Researcher: What surface of the target does this antibody Fv cover?

Modeller: It covers a partly hydrophobic patch of strands, with a neighbouring helix and an acidic loop, on the Rhizobium 8-oxo-dGTP pyrophosphatase MutT, a NUDIX family enzyme. All structures and binding outcomes here are computed, not measured.

Researcher: The target sequence is: MLQDRSQPEAPAGVDDVHQAGAVCLRRDRKGQIRVLLVGSRRSGRWGLPKGHIEPGENSRTAAQREAFEEAGVTGVVSEEVFGTFTYFKDGSRNRYRVKVHLLEALSVAESFPEKSVRKTRWFSMKGAIREAAQPGLQKLLQKLL

The starting antibody, numbered sequentially along each chain, is: VH: QVQLQESGPGLVKPSETLSLTCTVSGFSLLIDKGHWVRQAPGKGLEWLGVIKYLGSTTYNTPFTSRLTISVDTSKNQFSLKLSSVTAADTAVYYCARERFRYFDHWGQGTLVTVSS VL: EIVLTQSPDFQSVTPKEKVTITCRASQSVGSSLHWYQQKPDQSPKLLIKHASTLQSGIPSRFSGSGSGTDFTLTINSLEAEDAATYYCQQGYSLQWTFGQGTKLEIK

Predicted starting complex, target first:
Amino acid sequence: MLQDRSQPEAPAGVDDVHQAGAVCLRRDRKGQIRVLLVGSRRSGRWGLPKGHIEPGENSRTAAQREAFEEAGVTGVVSEEVFGTFTYFKDGSRNRYRVKVHLLEALSVAESFPEKSVRKTRWFSMKGAIREAAQPGLQKLLQKLL
Amino acid sequence: QVQLQESGPGLVKPSETLSLTCTVSGFSLLIDKGHWVRQAPGKGLEWLGVIKYLGSTTYNTPFTSRLTISVDTSKNQFSLKLSSVTAADTAVYYCARERFRYFDHWGQGTLVTVSS
Amino acid sequence: EIVLTQSPDFQSVTPKEKVTITCRASQSVGSSLHWYQQKPDQSPKLLIKHASTLQSGIPSRFSGSGSGTDFTLTINSLEAEDAATYYCQQGYSLQWTFGQGTKLEIK
């Protein structure tokens, strides 16, 4: 398991909830880098495919699973954690800590678990940075420039 | 199965540009990291530089003015160009894959001789 | 630049003996210190990663220890096939470096 060297310990009385997500990347026909974002189920705000790390998974496996479930994307997932970001949900004492892997997209399925409930879109790198809803995700994506 | 293979001319004249290509399989240069390392005859290993994530590079400081590493992700290849070569640049050149700040796979190496 | 200094430069050893090779860093590299074996006319092969973690497929007679600036590679009960040059490498800084190498020969 890779060390999370960029994040401090949670404040007293706040537990981390461990998640993993994927930055799905591909080149379009013109050779430009495209980044996949998914809309949140409720508000449609743009973010990464991500979710809880399940028992028996590491962050790499979870990132791969969530990319398929939320966006139908299958591909090669980085072994190293590219970076992490945190966020809080309204009304929760928990801090969500997301370990993010890079994923080279090799295929996008026509049918996948959350197709009907999440919008997906391939953005330019700058567009993905601009449209990502979470400030921590925006900073993380800037590392790819 | 992870593989790396160096290719390019084995003889380069002084003052010209040394140019090598590493062809990789079993991993993706779009999301991963490739390195160049060289070894002069009878000498130790010398790190030259890395290319990672979408073409970002870092070079060993003495080589920054002469070294260019580039990538063609559609061919899963990355390349080395070293300009203004001298006899001191005669070496076996390796490409290598990084994992977690170490090299877990290496190419077989290719000898480049700089000679008149 | 982080300089890695290995000792000894050369050692002639008898099979089944214990061999110890050291690597000293000019400043702390934490545990980001890795060991490679290179036989004549071959590419380097990873032995030990992160100071003490044995790479998959490497015999258990190899071990590593240390942190910070002082690191040791140990070969317990040397075998003839272990005749090679051994290198340490740090990946702590953005400027990666190798030690100068330690050549082991069999008597």

What does heavy-chain L30F do in CDR-H1?

Modeller: It is predicted to bind more tightly, and becomes the parent sequence. Leucine rests against target Leu25 and Glu104, while phenylalanine also reaches Arg26, Arg27 and Ile33. The ring's broader coverage probably outweighs losing the hydrogen bond from heavy-chain Thr73 to target Arg27 and the contact of heavy-chain Phe100 with target Glu79.

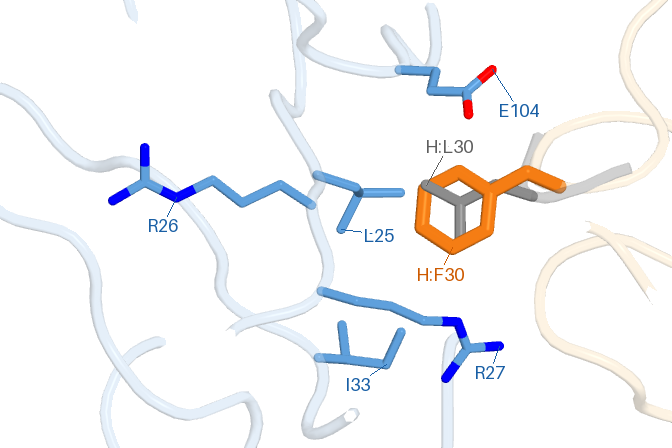
Heavy-chain L30F, old side chain gray and new orange, with target Leu25, Arg27, Ile33 and Glu104 in blue. Here and below, any dashes link polar atoms that lie close in one sampled model; a bond that most other predictions lack is treated as absent in the text.

Researcher: What about heavy-chain I31L with Y53M?

Modeller: Computed binding goes down sharply. In the parent sequence, Ile31 in CDR-H1 nestles against target Val76, Val77 and Leu102, and Tyr53 in CDR-H2 meets target Phe82, Leu102 and Leu144. The variant has no reliable placement. Both replacements are hydrophobic, so shape may matter, though their effects cannot be separated.

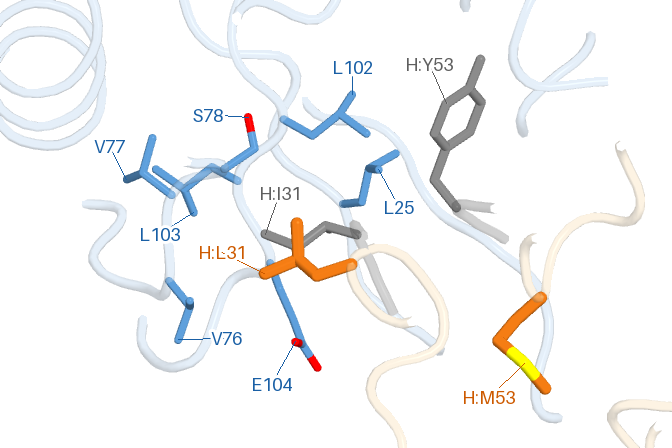
Heavy-chain I31L and Y53M, with target Val76, Val77 and Leu102.

Researcher: And heavy-chain F30L with S56V?

Modeller: This is expected to be a much weaker binder, with no dependable bound structure. It gives up the ring that reaches target Arg27 and Ile33. However, the starting antibody docks with leucine there, so S56V in CDR-H2 probably contributes, even though Ser56 has no steady target contact.

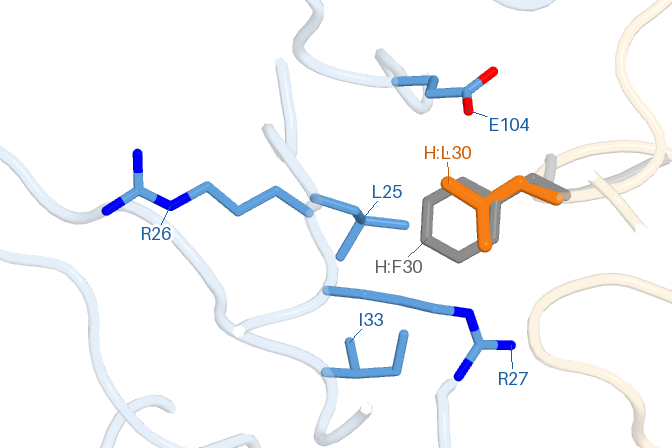
Heavy-chain F30L beside target Leu25, Arg27 and Ile33.

Researcher: How does heavy-chain R99I fare with light-chain H50D?

Modeller: The pair is predicted to be tolerated, with no clear gain, and is not kept. In CDR-H3, isoleucine still touches target Glu79 without arginine's salt bridge, suggesting that this bridge is dispensable. Light-chain position 50, in CDR-L2, makes no lasting contact either way.

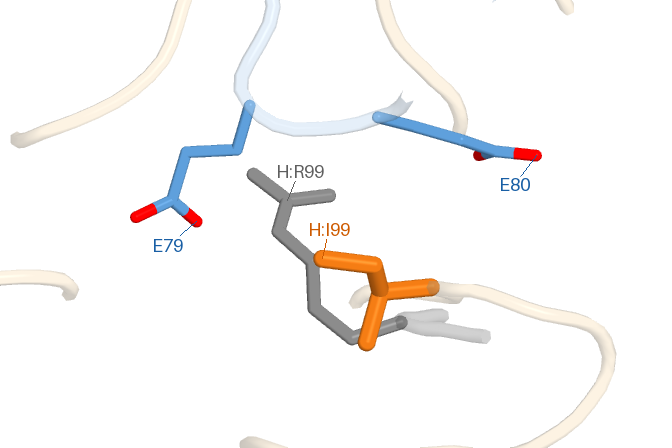
Heavy-chain R99I near target Glu79 and Glu80.

Researcher: What happens with heavy-chain F30I alone?

Modeller: It is predicted to destabilize the complex severely, leaving its geometry uncertain. Isoleucine is hydrophobic but branches close to the backbone, and probably cannot reproduce the flat ring's spread from target Leu25 to Ile33.

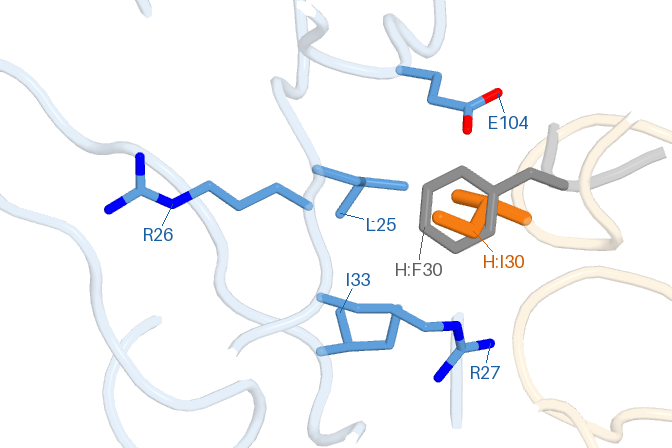
Heavy-chain F30I with target Leu25, Ile33 and Glu104.

Researcher: And heavy-chain R99H with Y102M, both in CDR-H3?

Modeller: Computed binding is essentially unchanged, so the parent sequence stays. Histidine loses the salt bridge but lies against target Glu79 and Glu80, which may compensate. Neither tyrosine nor methionine at heavy-chain position 102 consistently touches the target.

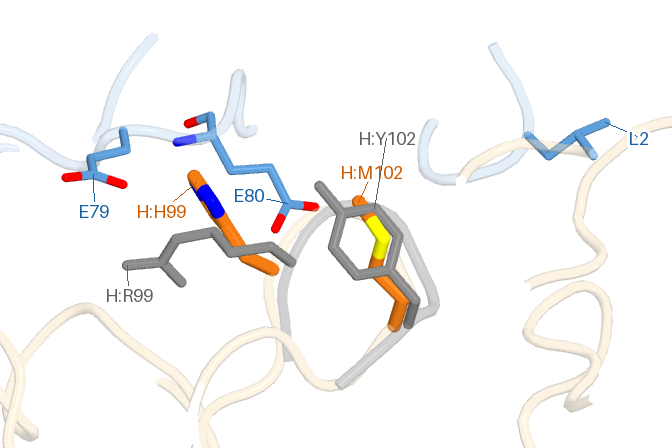
Heavy-chain R99H and Y102M, with target Glu79 and Glu80.

Researcher: What comes of heavy-chain F30S with Y102N?

Modeller: The variant is predicted to bind far more weakly, and finds no convincing position. Small, polar serine would leave the patch around target Leu25 and Ile33 uncovered. Heavy-chain Tyr102 has no steady contact to lose, although its mutation could affect the loop's shape.

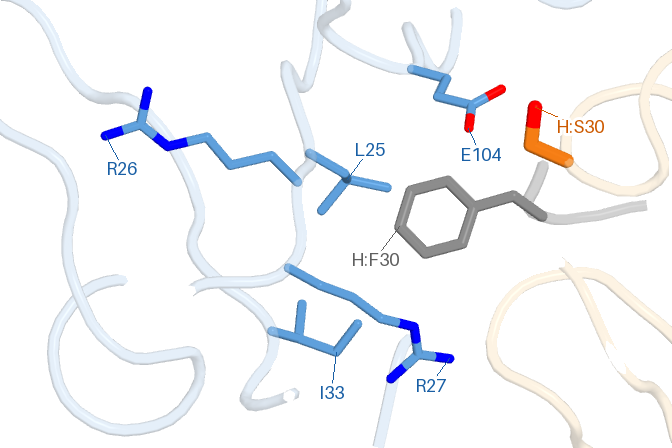
Heavy-chain F30S laid onto the parent sequence's pose, beside target Leu25, Arg27 and Ile33.

Researcher: What about heavy-chain F30Y with F100Y?

Modeller: Computed binding goes down. Both rings keep their contacts, and each adds a hydrogen bond to the target backbone, Tyr30 to Arg26 and Tyr100 to Val81. The contacts don't explain the decline, though removing water from a hydroxyl can cost more than its new bond repays.

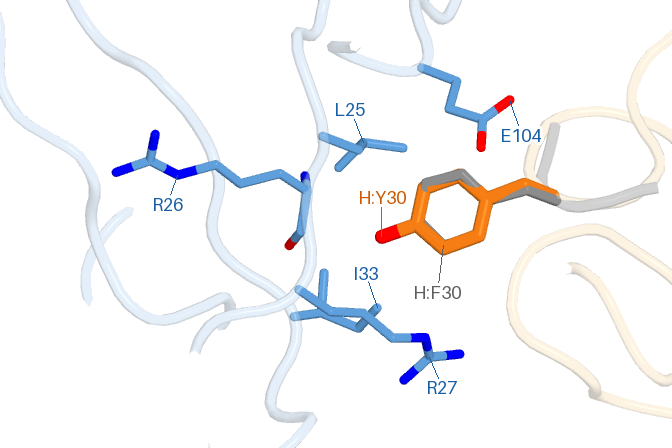
Heavy-chain F30Y near target Leu25, Arg26 and Arg27.

Researcher: And heavy-chain R99L with F100Q?

Modeller: This is expected to be a much stronger binder, and becomes the parent sequence. Leu99 gives up the salt bridge to target Glu79 but lies against both Glu79 and Glu80. Gln100 still touches target Glu80, here without the backbone hydrogen bond, and heavy-chain Ile31 gains contact with target Leu103. The smaller side chains may seat better against the acidic loop, but neither mutation can be credited alone.

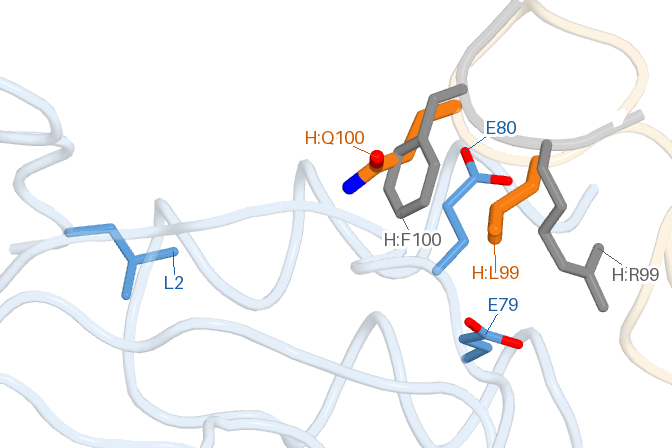
Heavy-chain R99L and F100Q beside target Glu79 and Glu80.

Researcher: What does heavy-chain F30W do?

Modeller: It is predicted to be very damaging. Tryptophan touches the same target residues as phenylalanine, so the contacts offer no explanation. Its larger double ring may fit the space less comfortably.

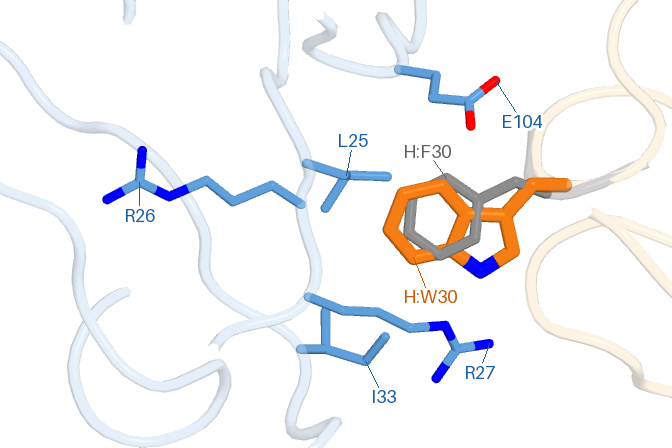
Heavy-chain F30W with target Leu25, Arg27 and Ile33.

Researcher: How about heavy-chain F30L with Q100H?

Modeller: This variant is predicted to bind more weakly. Leucine loses target Arg26, Arg27 and Ile33, although heavy-chain Thr73 regains its hydrogen bond to Arg27. His100 keeps contact with target Glu80, while neighbouring Leu99 loses it. Reduced packing at either site could be responsible.

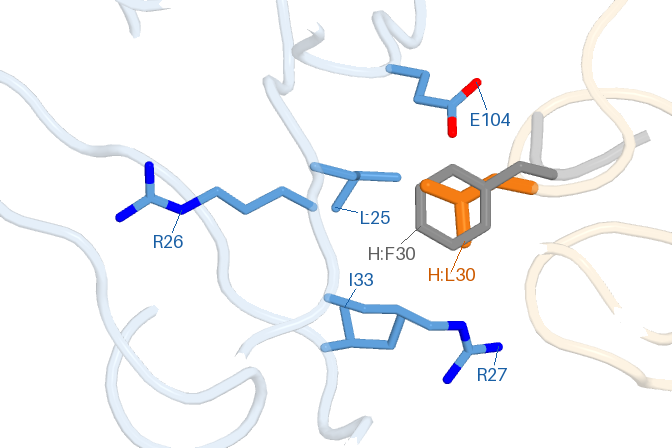
Heavy-chain F30L near target Leu25, Arg27 and Glu104.

Researcher: And heavy-chain G34A with light-chain L94E?

Modeller: The pair is predicted to be advantageous, and both mutations join the parent sequence. Neither position, in CDR-H1 and CDR-L3 respectively, steadily touches the target before or after, so contacts don't account for the gain. Alanine might stiffen its loop, or glutamate might suit an exposed site.

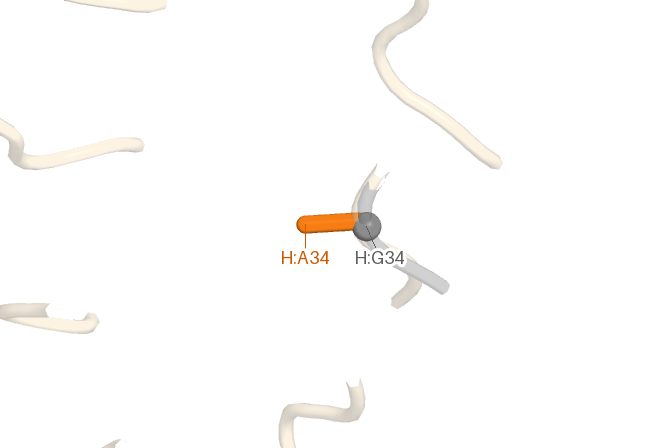
Heavy-chain G34A, with no target residue close enough to draw.

Researcher: What about heavy-chain F30Y by itself?

Modeller: Computed binding goes down steeply. Tyrosine keeps most of phenylalanine's contacts, but loses target Arg26 and makes no hydrogen bond here. The hydroxyl is the only chemical difference, suggesting that this site accommodates a polar ring tip poorly.

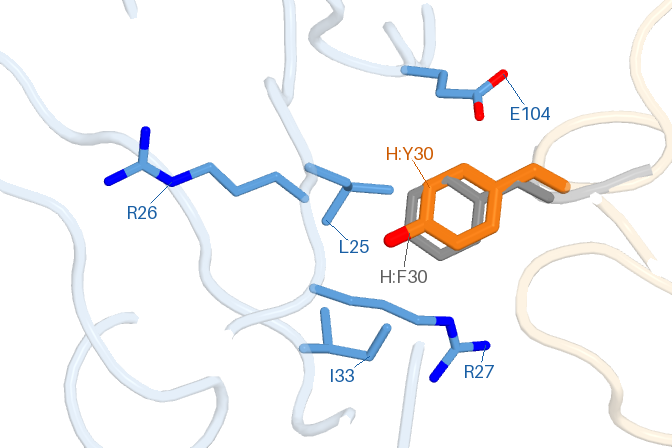
Heavy-chain F30Y beside target Leu25, Arg26 and Ile33.

Researcher: How does heavy-chain K33D fare with R97F?

Modeller: Together they are predicted to destabilize the complex greatly. In the parent sequence, Lys33 in CDR-H1 forms a salt bridge with target Glu80, and Arg97 in CDR-H3 forms one with target Glu79. The variant cannot be placed reliably, plausibly because it removes both positive charges and brings an acid toward the acidic loop.

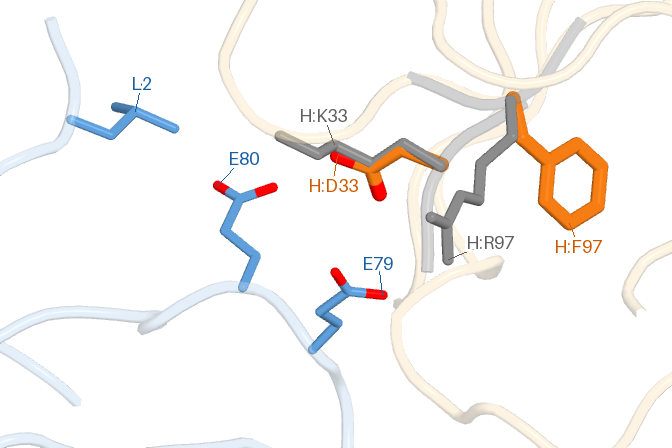
Heavy-chain K33D and R97F laid onto the parent sequence's pose, near target Glu79 and Glu80.

Researcher: And heavy-chain F30K?

Modeller: It is expected to be a far weaker binder. Lysine forms a salt bridge with target Glu104 but abandons Leu25, Arg26, Arg27 and Ile33. The charge pair apparently cannot replace the ring's broad packing.

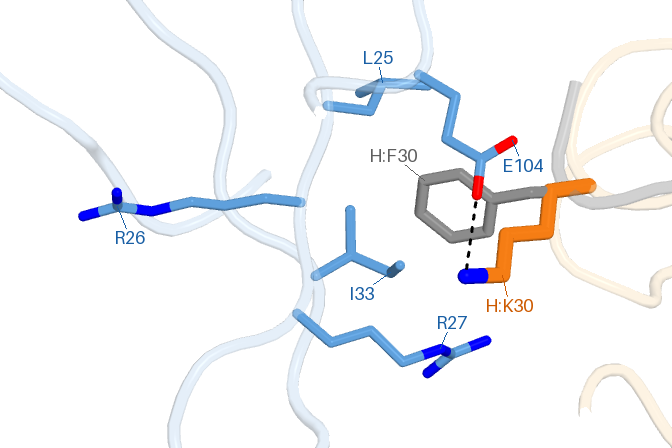
Heavy-chain F30K with target Leu25, Ile33 and Glu104.

Researcher: What happens with heavy-chain D32V and E98K?

Modeller: Computed binding goes down a long way, and no trustworthy arrangement emerges. Asp32 in CDR-H1 only grazes target Ser78 and Glu79, while Glu98 in CDR-H3 sits near the like charge of target Glu80. Reversing that charge looks helpful, so the contacts don't explain the result. Either original residue may help organize the antibody's loops.

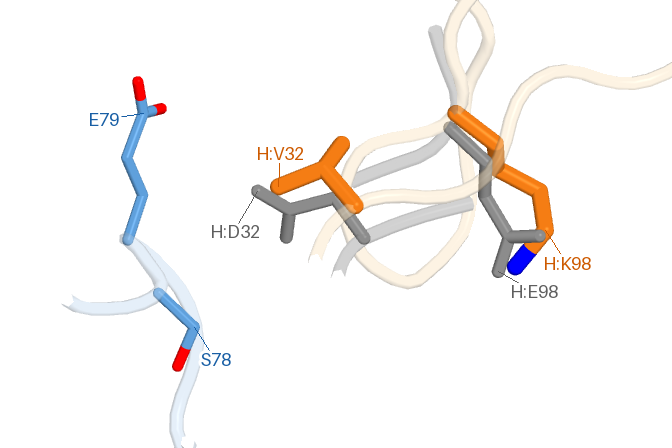
Heavy-chain D32V and E98K near target Ser78 and Glu79.

Researcher: What about heavy-chain F30R with I31Y?

Modeller: The pair is predicted to be highly damaging, with no well-defined binding mode. Arginine would put a positive charge near target Arg27, and tyrosine may crowd the space Ile31 fills between target Val76 and Leu102. Either could drive the loss.

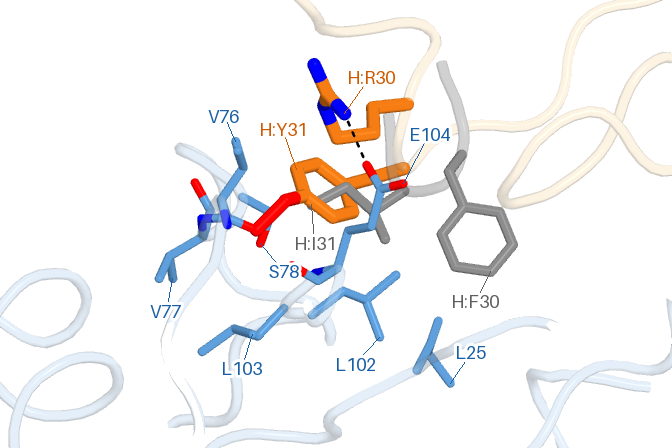
Heavy-chain F30R and I31Y, with target Leu25, Val76, Leu102 and Glu104.

Researcher: Which design comes out best overall?

Modeller: The one carrying heavy-chain L30F, G34A, R99L and F100Q with light-chain L94E. It is predicted to bind far more tightly than the starting antibody, and its interface is modelled with confidence.

Its sequence is: VH: QVQLQESGPGLVKPSETLSLTCTVSGFSLFIDKAHWVRQAPGKGLEWLGVIKYLGSTTYNTPFTSRLTISVDTSKNQFSLKLSSVTAADTAVYYCARELQRYFDHWGQGTLVTVSS VL: EIVLTQSPDFQSVTPKEKVTITCRASQSVGSSLHWYQQKPDQSPKLLIKHASTLQSGIPSRFSGSGSGTDFTLTINSLEAEDAATYYCQQGYSEQWTFGQGTKLEIK

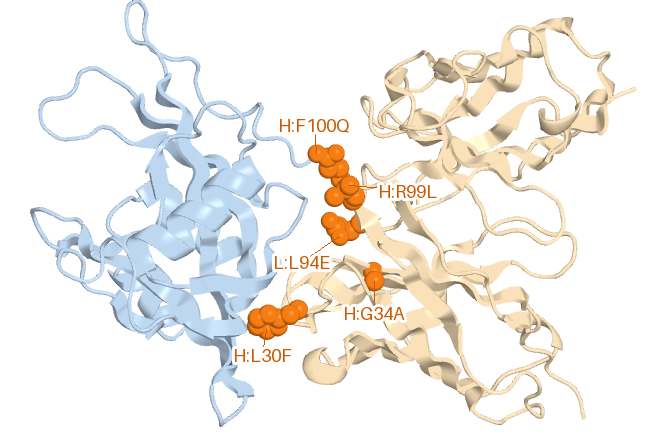
The final complex, target pale blue and antibody pale orange, with side chains that differ from the start as orange spheres.

Researcher: So what does this target want from a binder?

Modeller: The predictions favor a heavy-chain interface built on closely fitted hydrophobic side chains. Position 30 does best as phenylalanine, spanning target Leu25, Arg26, Arg27, Ile33 and Glu104. Heavy-chain Ile31 fits the strands around target Val76 and Leu102, heavy-chain Tyr53 and Leu54 extend the packing to target Leu144, and heavy-chain Ser28 hydrogen-bonds to target Glu104.

At the acidic loop, they favor keeping heavy-chain Lys33 and Arg97 opposite target Glu80 and Glu79. Heavy-chain position 99 needs no charge, and does best as leucine paired with Gln100, which has a backbone hydrogen bond to target Glu80 in the final model. Heavy-chain Ala34 with light-chain Glu94 appears to help indirectly.

They argue against smaller, bulkier, hydroxyl-bearing or positively charged replacements for heavy-chain Phe30, even when these add a hydrogen bond or salt bridge. They also suggest caution in changing heavy-chain Ile31, Asp32, Tyr53, Ser56 or Glu98, although that evidence comes only from paired mutations.